Q: What are the two sequences?

A: The target is PTS glucose transporter subunit IIA from Aeromicrobium: MNTPAPVELHAPCEGRVVPLREVADPVFSVGTLGPGFAVVPTNGVVVAPVAGTITHVMPSRHGIILAAADGLTLLIHCGIDTVELEGRGLEALVEQGQSVDIGTPLVLMDLQVVADAGYRADVIVVASEIGAFTNLEVVATGPVDAGQSVAVVRP

The starting design is an 87-residue minibinder: MSRRERRREEGRETIILLIRILRRLIRIVRRSRRIPEERKRRLIRRWRTLIDFLEARIAIGLFSEELVRRIQSFVGRQVELVRRLTQ

Co-folded model of the target and the binder:
């Protein structure tokens, strides 16, 4: 049986990495949608944390589902409660079926619009399906540039 | 129907049921006069986030049994929370 190689997950935006348990929404913070991390962004450019295929773009553009290698599936969720913006301040740069690489822009968030509405802009990355892997380990804390390694998904 | 196909259909049916439960919870909370308005808004936003995820997963297809069980557990706790808040 072939064991998959470890997969690095990269920061989806420039900002500060925080543990998932500190995210202000229990849907995410208690692990309901899988293990992961968040980045409190310093700018609104959200990029792919891993190479793969976009399988879904949510209608309000607050969430992207990305299928990576070996059954690993990620949800990239832009902000907390941002479903309530109904797309205001969120522009999708990709579409269903598109192949992406690490660093491919996915969403532009207008951080001022998010803040003016009273919501947090945390960009959340969770492995909603862990696939052939067993563990996700967050290896970075604090300040991060978009595209820096933040976590490792291991067999 | 194969075993794999049967499990997929059961997973889909469970997710559809969970969405219905969440929508019912939204209706109950909106109508309650016992829940503070800010708490109502936070609960409704929480459940809309989860509904959007579940609808996306239905559109894509298969769910792992582990994902479904975690979401069932979370929704069950929301049902209990609403029962306590309204009774």
């Amino acid at each position: 049986m072939n064991t998959p190689a470890p997969v690095e997950l990269h920061a989806p935006c420039e900002g500060r990495v925080v543990p998932l348990r500190e995210v202000a929404d229990p849907v995410f913070s208690v692990g309901t949608l899988g293990p992961g991390f968040a980045v409190v962004p310093t700018n609104g450019v959200v990029v792919a944390p891993v190479a793969g295929t976009i399988t879904h773009v949510m209608p309000s553009r607050h969430g992207i589902i990305l299928a990576a290698a070996d059954g690993l599936t990620l949800l990239i969720h832009c902000g907390i409660d941002t479903v309530e913006l109904e797309g205001r301040g969120l522009e999708a740069l990709v579409e269903q079926g598109q192949s992406v690489d690490i660093g491919t822009p996915l969403v532009l968030m207008d951080l001022q619009v998010v803040a003016d509405a009273g919501y947090r802009a945390d960009v959340i990355v969770v492995a909603s399906e862990i696939g052939a892997f067993t563990n996700l380990e967050v290896v970075a804390t604090g300040p991060v540039d978009a595209g820096q390694s933040v976590a490792v998904v291991r067999p | 129907m194969s075993r794999r196909e049967r499990r997929r259909e059961e997973g889909r049916e469970t997710i559809i049921l969970l969405i219905r439960i969440l929508r019912r919870l939204i209706r109950i909370v909106r109508r309650s006069r016992r829940i503070p308005e800010e708490r109502k808004r936070r609960l409704i936003r929480r459940w809309r986030t989860l509904i959007d995820f579940l609808e996306a997963r239905i559109a894509i297809g298969l769910f792992s049994e582990e994902l479904v069980r975690r979401i069932q557990s979370f929704v069950g706790r929301q049902v209990e929370l609403v029962r306590r808040l309204t009774q």

Q: Where do they meet?

A: The binder's second and third helices and their connecting loop cover a hydrophobic patch of the target that includes V27, F28, L33, I65 and L75. Around it lie the target's histidines H56, H62 and H77 and acidic D81, E84 and E129. Every structure and outcome here is a model's prediction, with no lab measurement behind it.

Q: The binder's R57, in helix 2, forms a salt bridge with the target's E129. Which binds more strongly, R57H or the starting design?

A: The variant appears stronger in the prediction and becomes the parent, the design that further swaps build on. H57 hydrogen-bonds to the target's S128, while the binder's L62 reaches E129 and its I71 leaves the target's L33. A compact polar ring may fit here better than a long, flexible arginine.

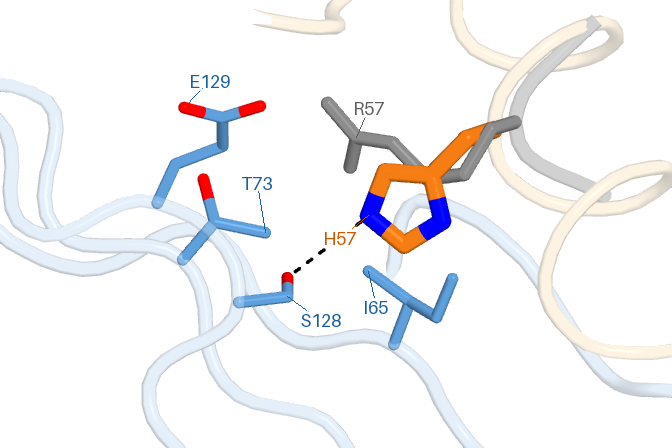
R57H near the target's S128 and E129, with the old side chain gray, the new one orange and target residues blue. Dashes in these pictures mark polar contacts in a single prediction; some don't hold up in repeat predictions, and the text doesn't count them.

Q: R48, also in helix 2, pairs with the target's E84. What does R48K do to complex formation?

A: It is predicted to leave it unaffected, so the parent stays. Lysine makes the same salt bridge, which probably explains the tie, although the binder's L50 loses touch with the target's V27.

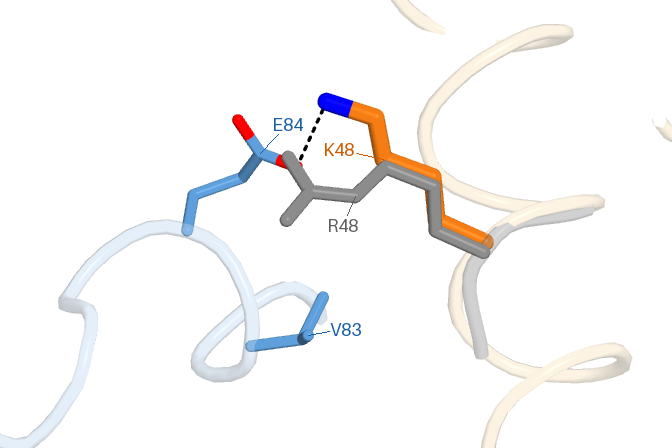
R48K beside the target's V83 and E84.

Q: R46 in helix 2 rests against the target's P26 and V27, and R70 in helix 3 hydrogen-bonds to the backbone of its G31 and T32. Do R46P and R70Y together improve affinity?

A: No, predicted affinity is far poorer, and both are dropped. The model cannot place this binder reliably. Proline may disrupt helix 2, and tyrosine may be too bulky against the target's loop, but their effects cannot be separated.

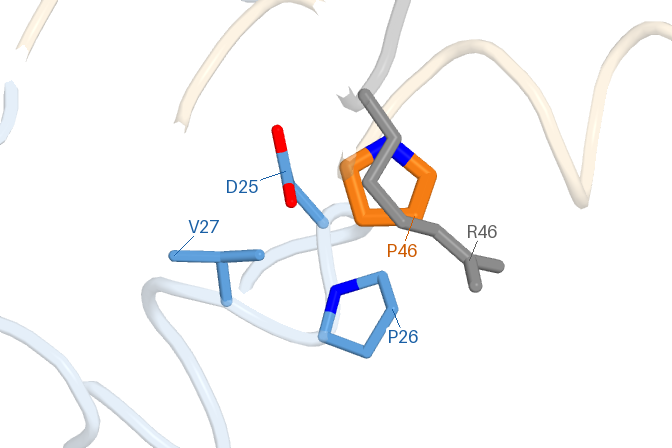
R46P beside the target's D25, P26 and V27.

Q: D52 in helix 2 touches the target's M58 and hydrogen-bonds to its H62. How does D52L rank against the parent?

A: They look equivalent in the model, and the parent stays. Leucine trades those contacts for the target's V83, and the binder's L50 leaves V27. The hydrogen bond seems dispensable, or else the new hydrophobic contact offsets its loss.

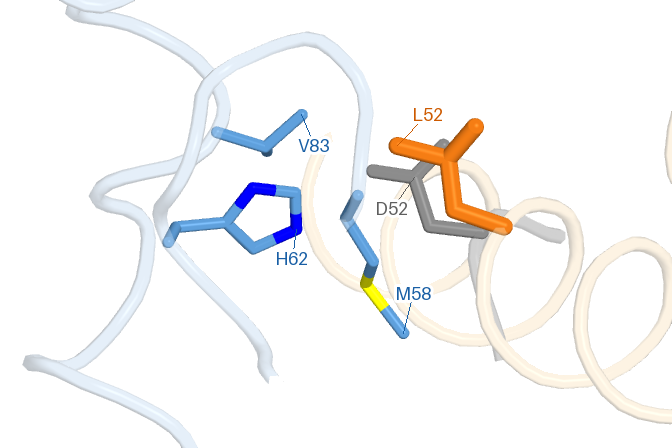
D52L among the target's M58, H62 and V83.

Q: In the binder's loop, G61 has no lasting target contact, while S64 hydrogen-bonds to the target's E129 through backbone and side chain. How do G61N and S64P affect complex formation?

A: It is predicted to be favored, and both are carried forward. N61 still makes no consistent contact. P64 lies against E129 in place of the binder's L62, and the binder's L67 and I71 settle onto the target's L33. A stiffer loop may position helix 3 better, though neither swap can be credited alone.

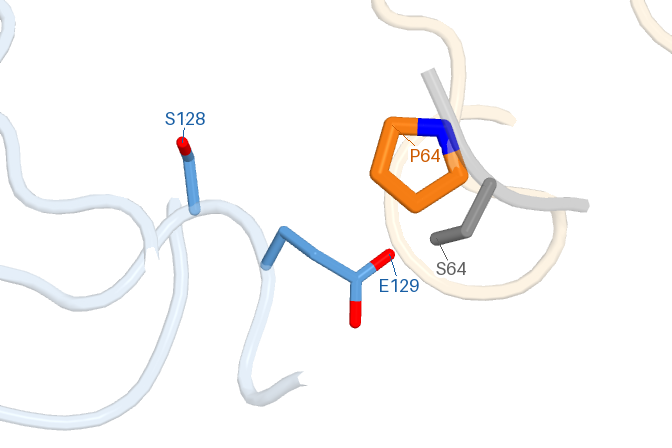
S64P next to the target's S128 and E129.

Q: I60, toward the end of helix 2, nestles against the target's T55, H56 and I65. Does I60F give better affinity?

A: No, predicted affinity falls steeply, so I60 stays. The ring touches T55 and H56 but misses I65. The binder also loses H57's hydrogen bond to S128, R70's to G31, and L62's contact with T73. Phenylalanine is probably too large for this spot and displaces its neighbors.

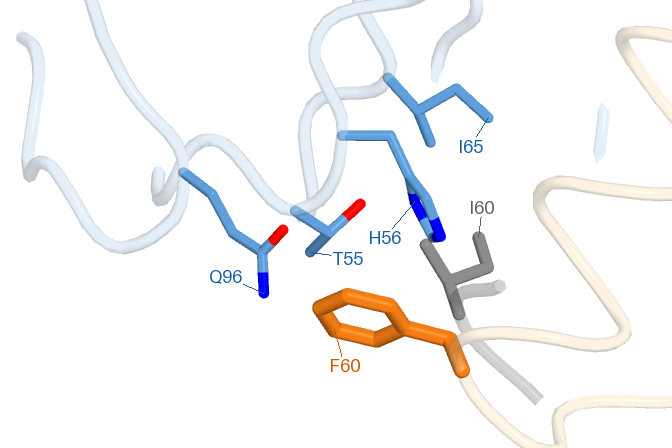
I60F with the target's T55, H56, I65 and Q96.

Q: F53, midway along helix 2, contacts the target's L33, L75 and S128. Which binds more strongly, F53V or the parent?

A: The variant is predicted to be stronger and becomes the parent. Valine keeps L33 and L75 and exchanges S128 for M58, while the binder's R48 sits more snugly against E84. A smaller hydrophobic side chain may let the helix seat more comfortably.

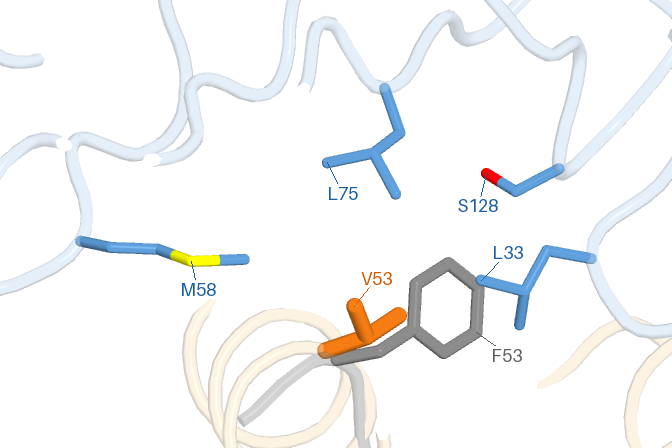
F53V among the target's L33, M58, L75 and S128.

Q: L67 and I71 in helix 3 both lean on the target's L33. What do L67Q and I71S do to complex formation?

A: It is predicted to be disfavored, and neither is kept. Q67 still reaches L33, but S71 only grazes T32. The binder's A56 leaves the target's I65, and R70 loses its hydrogen bond to T32. Two polar side chains probably make a poor cover for L33, though either swap might be responsible.

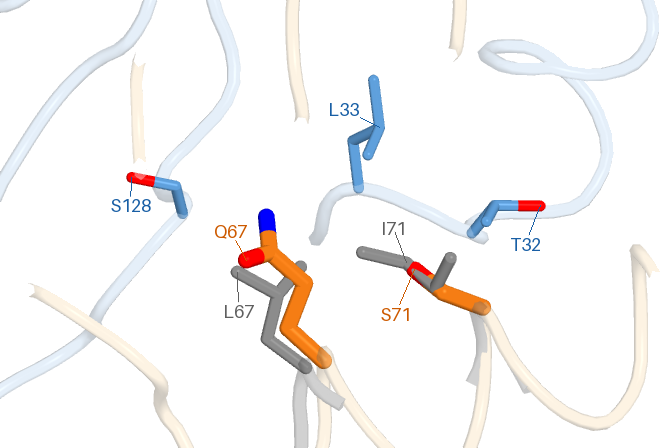
L67Q and I71S near the target's T32, L33 and S128.

Q: The parent's D52 touches the target's M58 and hydrogen-bonds to H62, and its I71 rests on L33. Do D52A and I71V improve affinity?

A: Yes, predicted affinity is better, and both enter the parent. A52 just brushes M58, H62 and V83, and V71 lightly meets T32 and L33. The binder's A56 shifts from I65 to M58. Smaller side chains may allow a closer fit, but these faint contacts neither explain the gain nor show which swap supplies it.

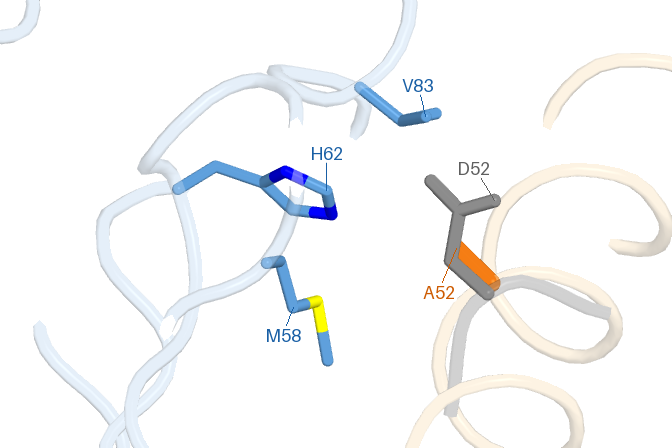
D52A beside the target's M58, H62 and V83.

Q: V53 sits against the target's L33, M58 and L75, and P64 against E129. How does a design with V53G and P64M rank?

A: The parent is predicted to bind far more strongly and stays. The variant has no trustworthy modelled position on the target. Glycine removes a hydrophobic contact and tends to destabilize helices, while methionine may loosen the loop; either or both could be the cause.

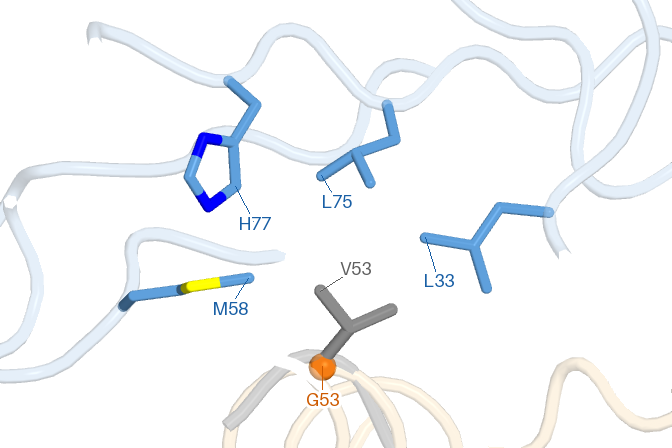
V53G, laid onto the parent's pose, with the target's L33, M58, L75 and H77.

Q: What does V53A, at that same spot against L33, M58 and L75, do to complex formation?

A: The prediction is essentially unchanged, so valine stays. Alanine keeps only L33, but the binder's L50, A56 and A59 gain contacts with the target's L33, I65 and H56, respectively. These neighbors may compensate, which would fit a position that needs little bulk.

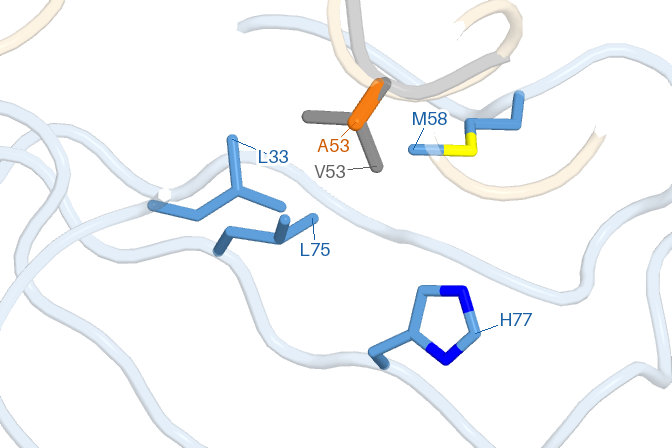
V53A with the target's L33, M58, L75 and H77.

Q: L50 in helix 2 touches the target's V27. Does L50F give better affinity?

A: No, predicted affinity is about equal, and the swap is not kept. F50 reaches both V27 and T32, while the binder's R46 gains V27 and L62 gains E129. There seems to be room for a ring here, but the added contacts bring no clear benefit.

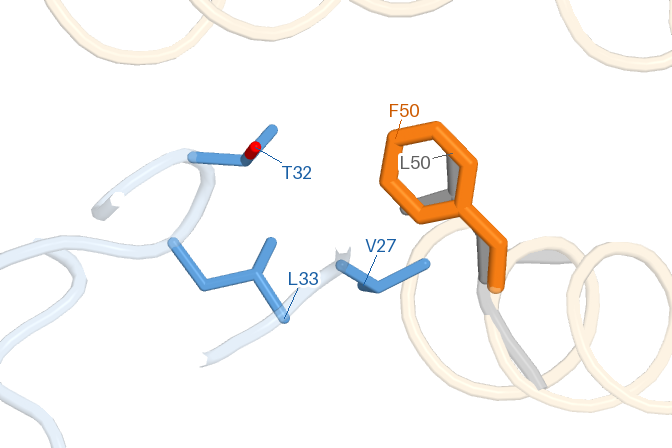
L50F near the target's V27, T32 and L33.

Q: T14 in helix 1 makes no regular target contact. R45 in helix 2 lies against the target's D81, E84 and Y119, forming a salt bridge with D81. Which is stronger, the parent or a design with T14I and R45A?

A: Neither; their predicted binding looks equivalent, and the parent stays. I14 also stays clear of the target, and A45 touches D81 and E84 without the salt bridge or Y119. The binder's R46 gains V27, and A56 moves from M58 to I65. The salt bridge appears dispensable, perhaps because water competes for such charges.

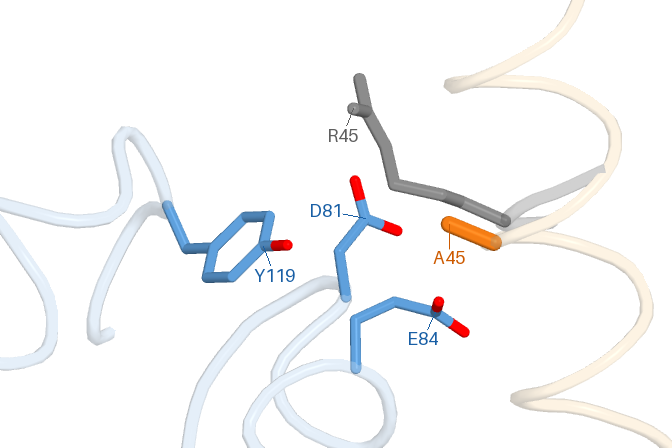
R45A beside the target's D81, E84 and Y119.

Q: R48 forms its salt bridge with the target's E84, and R70 touches T32 and hydrogen-bonds to the backbone of G31 and T32. How do R48H and R70Q affect complex formation?

A: No real change is predicted, and both arginines stay. H48 hydrogen-bonds to E84, while Q70 touches T32 without the backbone bonds. Polar side chains that keep some contact may be enough at both positions.

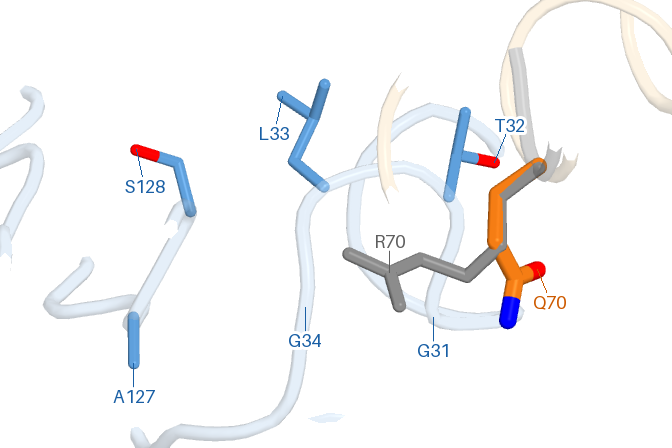
R70Q by the target's G31, T32, L33, G34, A127 and S128.

Q: V71 makes only glancing contact with the target's T32 and L33. Does V71N improve affinity?

A: No, it is predicted to be about the same, so valine stays. N71 hydrogen-bonds to the backbone of T32, plausibly making up for the little hydrophobic contact it gives away. Polarity alone does not appear harmful here.

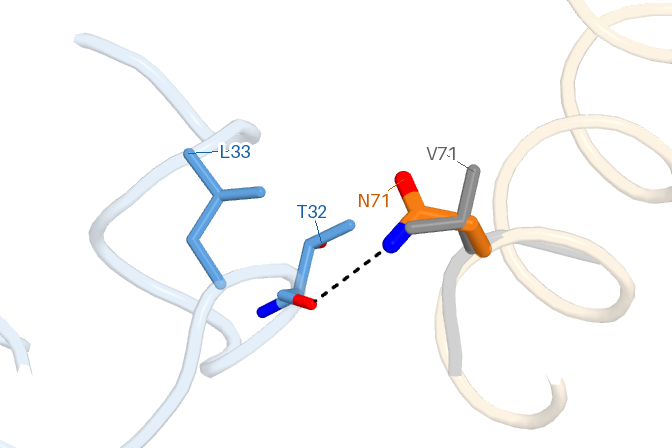
V71N next to the target's T32 and L33.

Q: Which design is best overall?

A: The one carrying D52A, F53V, R57H, G61N, S64P and I71V. Its predicted binding is far better than the starting design's, and its interface is modelled confidently: MSRRERRREEGRETIILLIRILRRLIRIVRRSRRIPEERKRRLIRRWRTLIAVLEAHIAINLFPEELVRRVQSFVGRQVELVRRLTQ

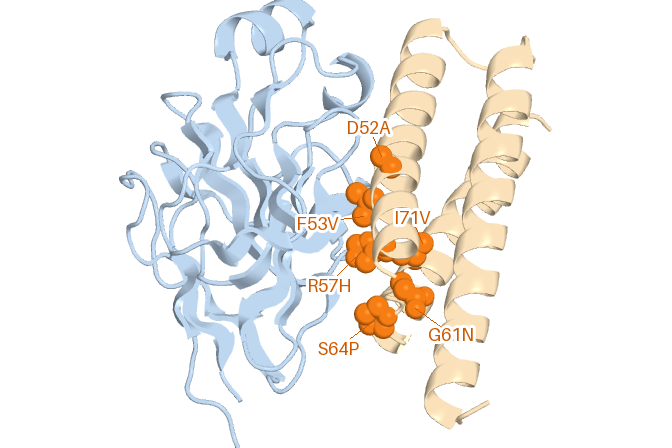
The final complex, with the target pale blue, the binder pale orange and side chains that differ from the start as orange spheres.

Q: What does this target want from a binder?

A: The predictions favor a compact face on helix 2: valine or alanine at 53 over the target's L33, histidine at 57 by S128, and isoleucine at 60 against T55, H56 and I65. They also favor two pairs, N61 with P64 in the loop and A52 with V71. The binder's T49 meets the target's F28, A56 meets H56, and F74 covers P26, V27, V30 and T32, though none of these binder residues is varied.

Elsewhere there is latitude. Position 50 takes leucine or phenylalanine, 71 accepts asparagine, and the arginines at 45, 48 and 70 appear replaceable. The predictions argue against phenylalanine at 60 and, less sharply, at 53. They also disfavor three combinations: R46P with R70Y, V53G with P64M, and L67Q with I71S. Overall, a good fit on the hydrophobic patch seems to matter more than salt bridges around it.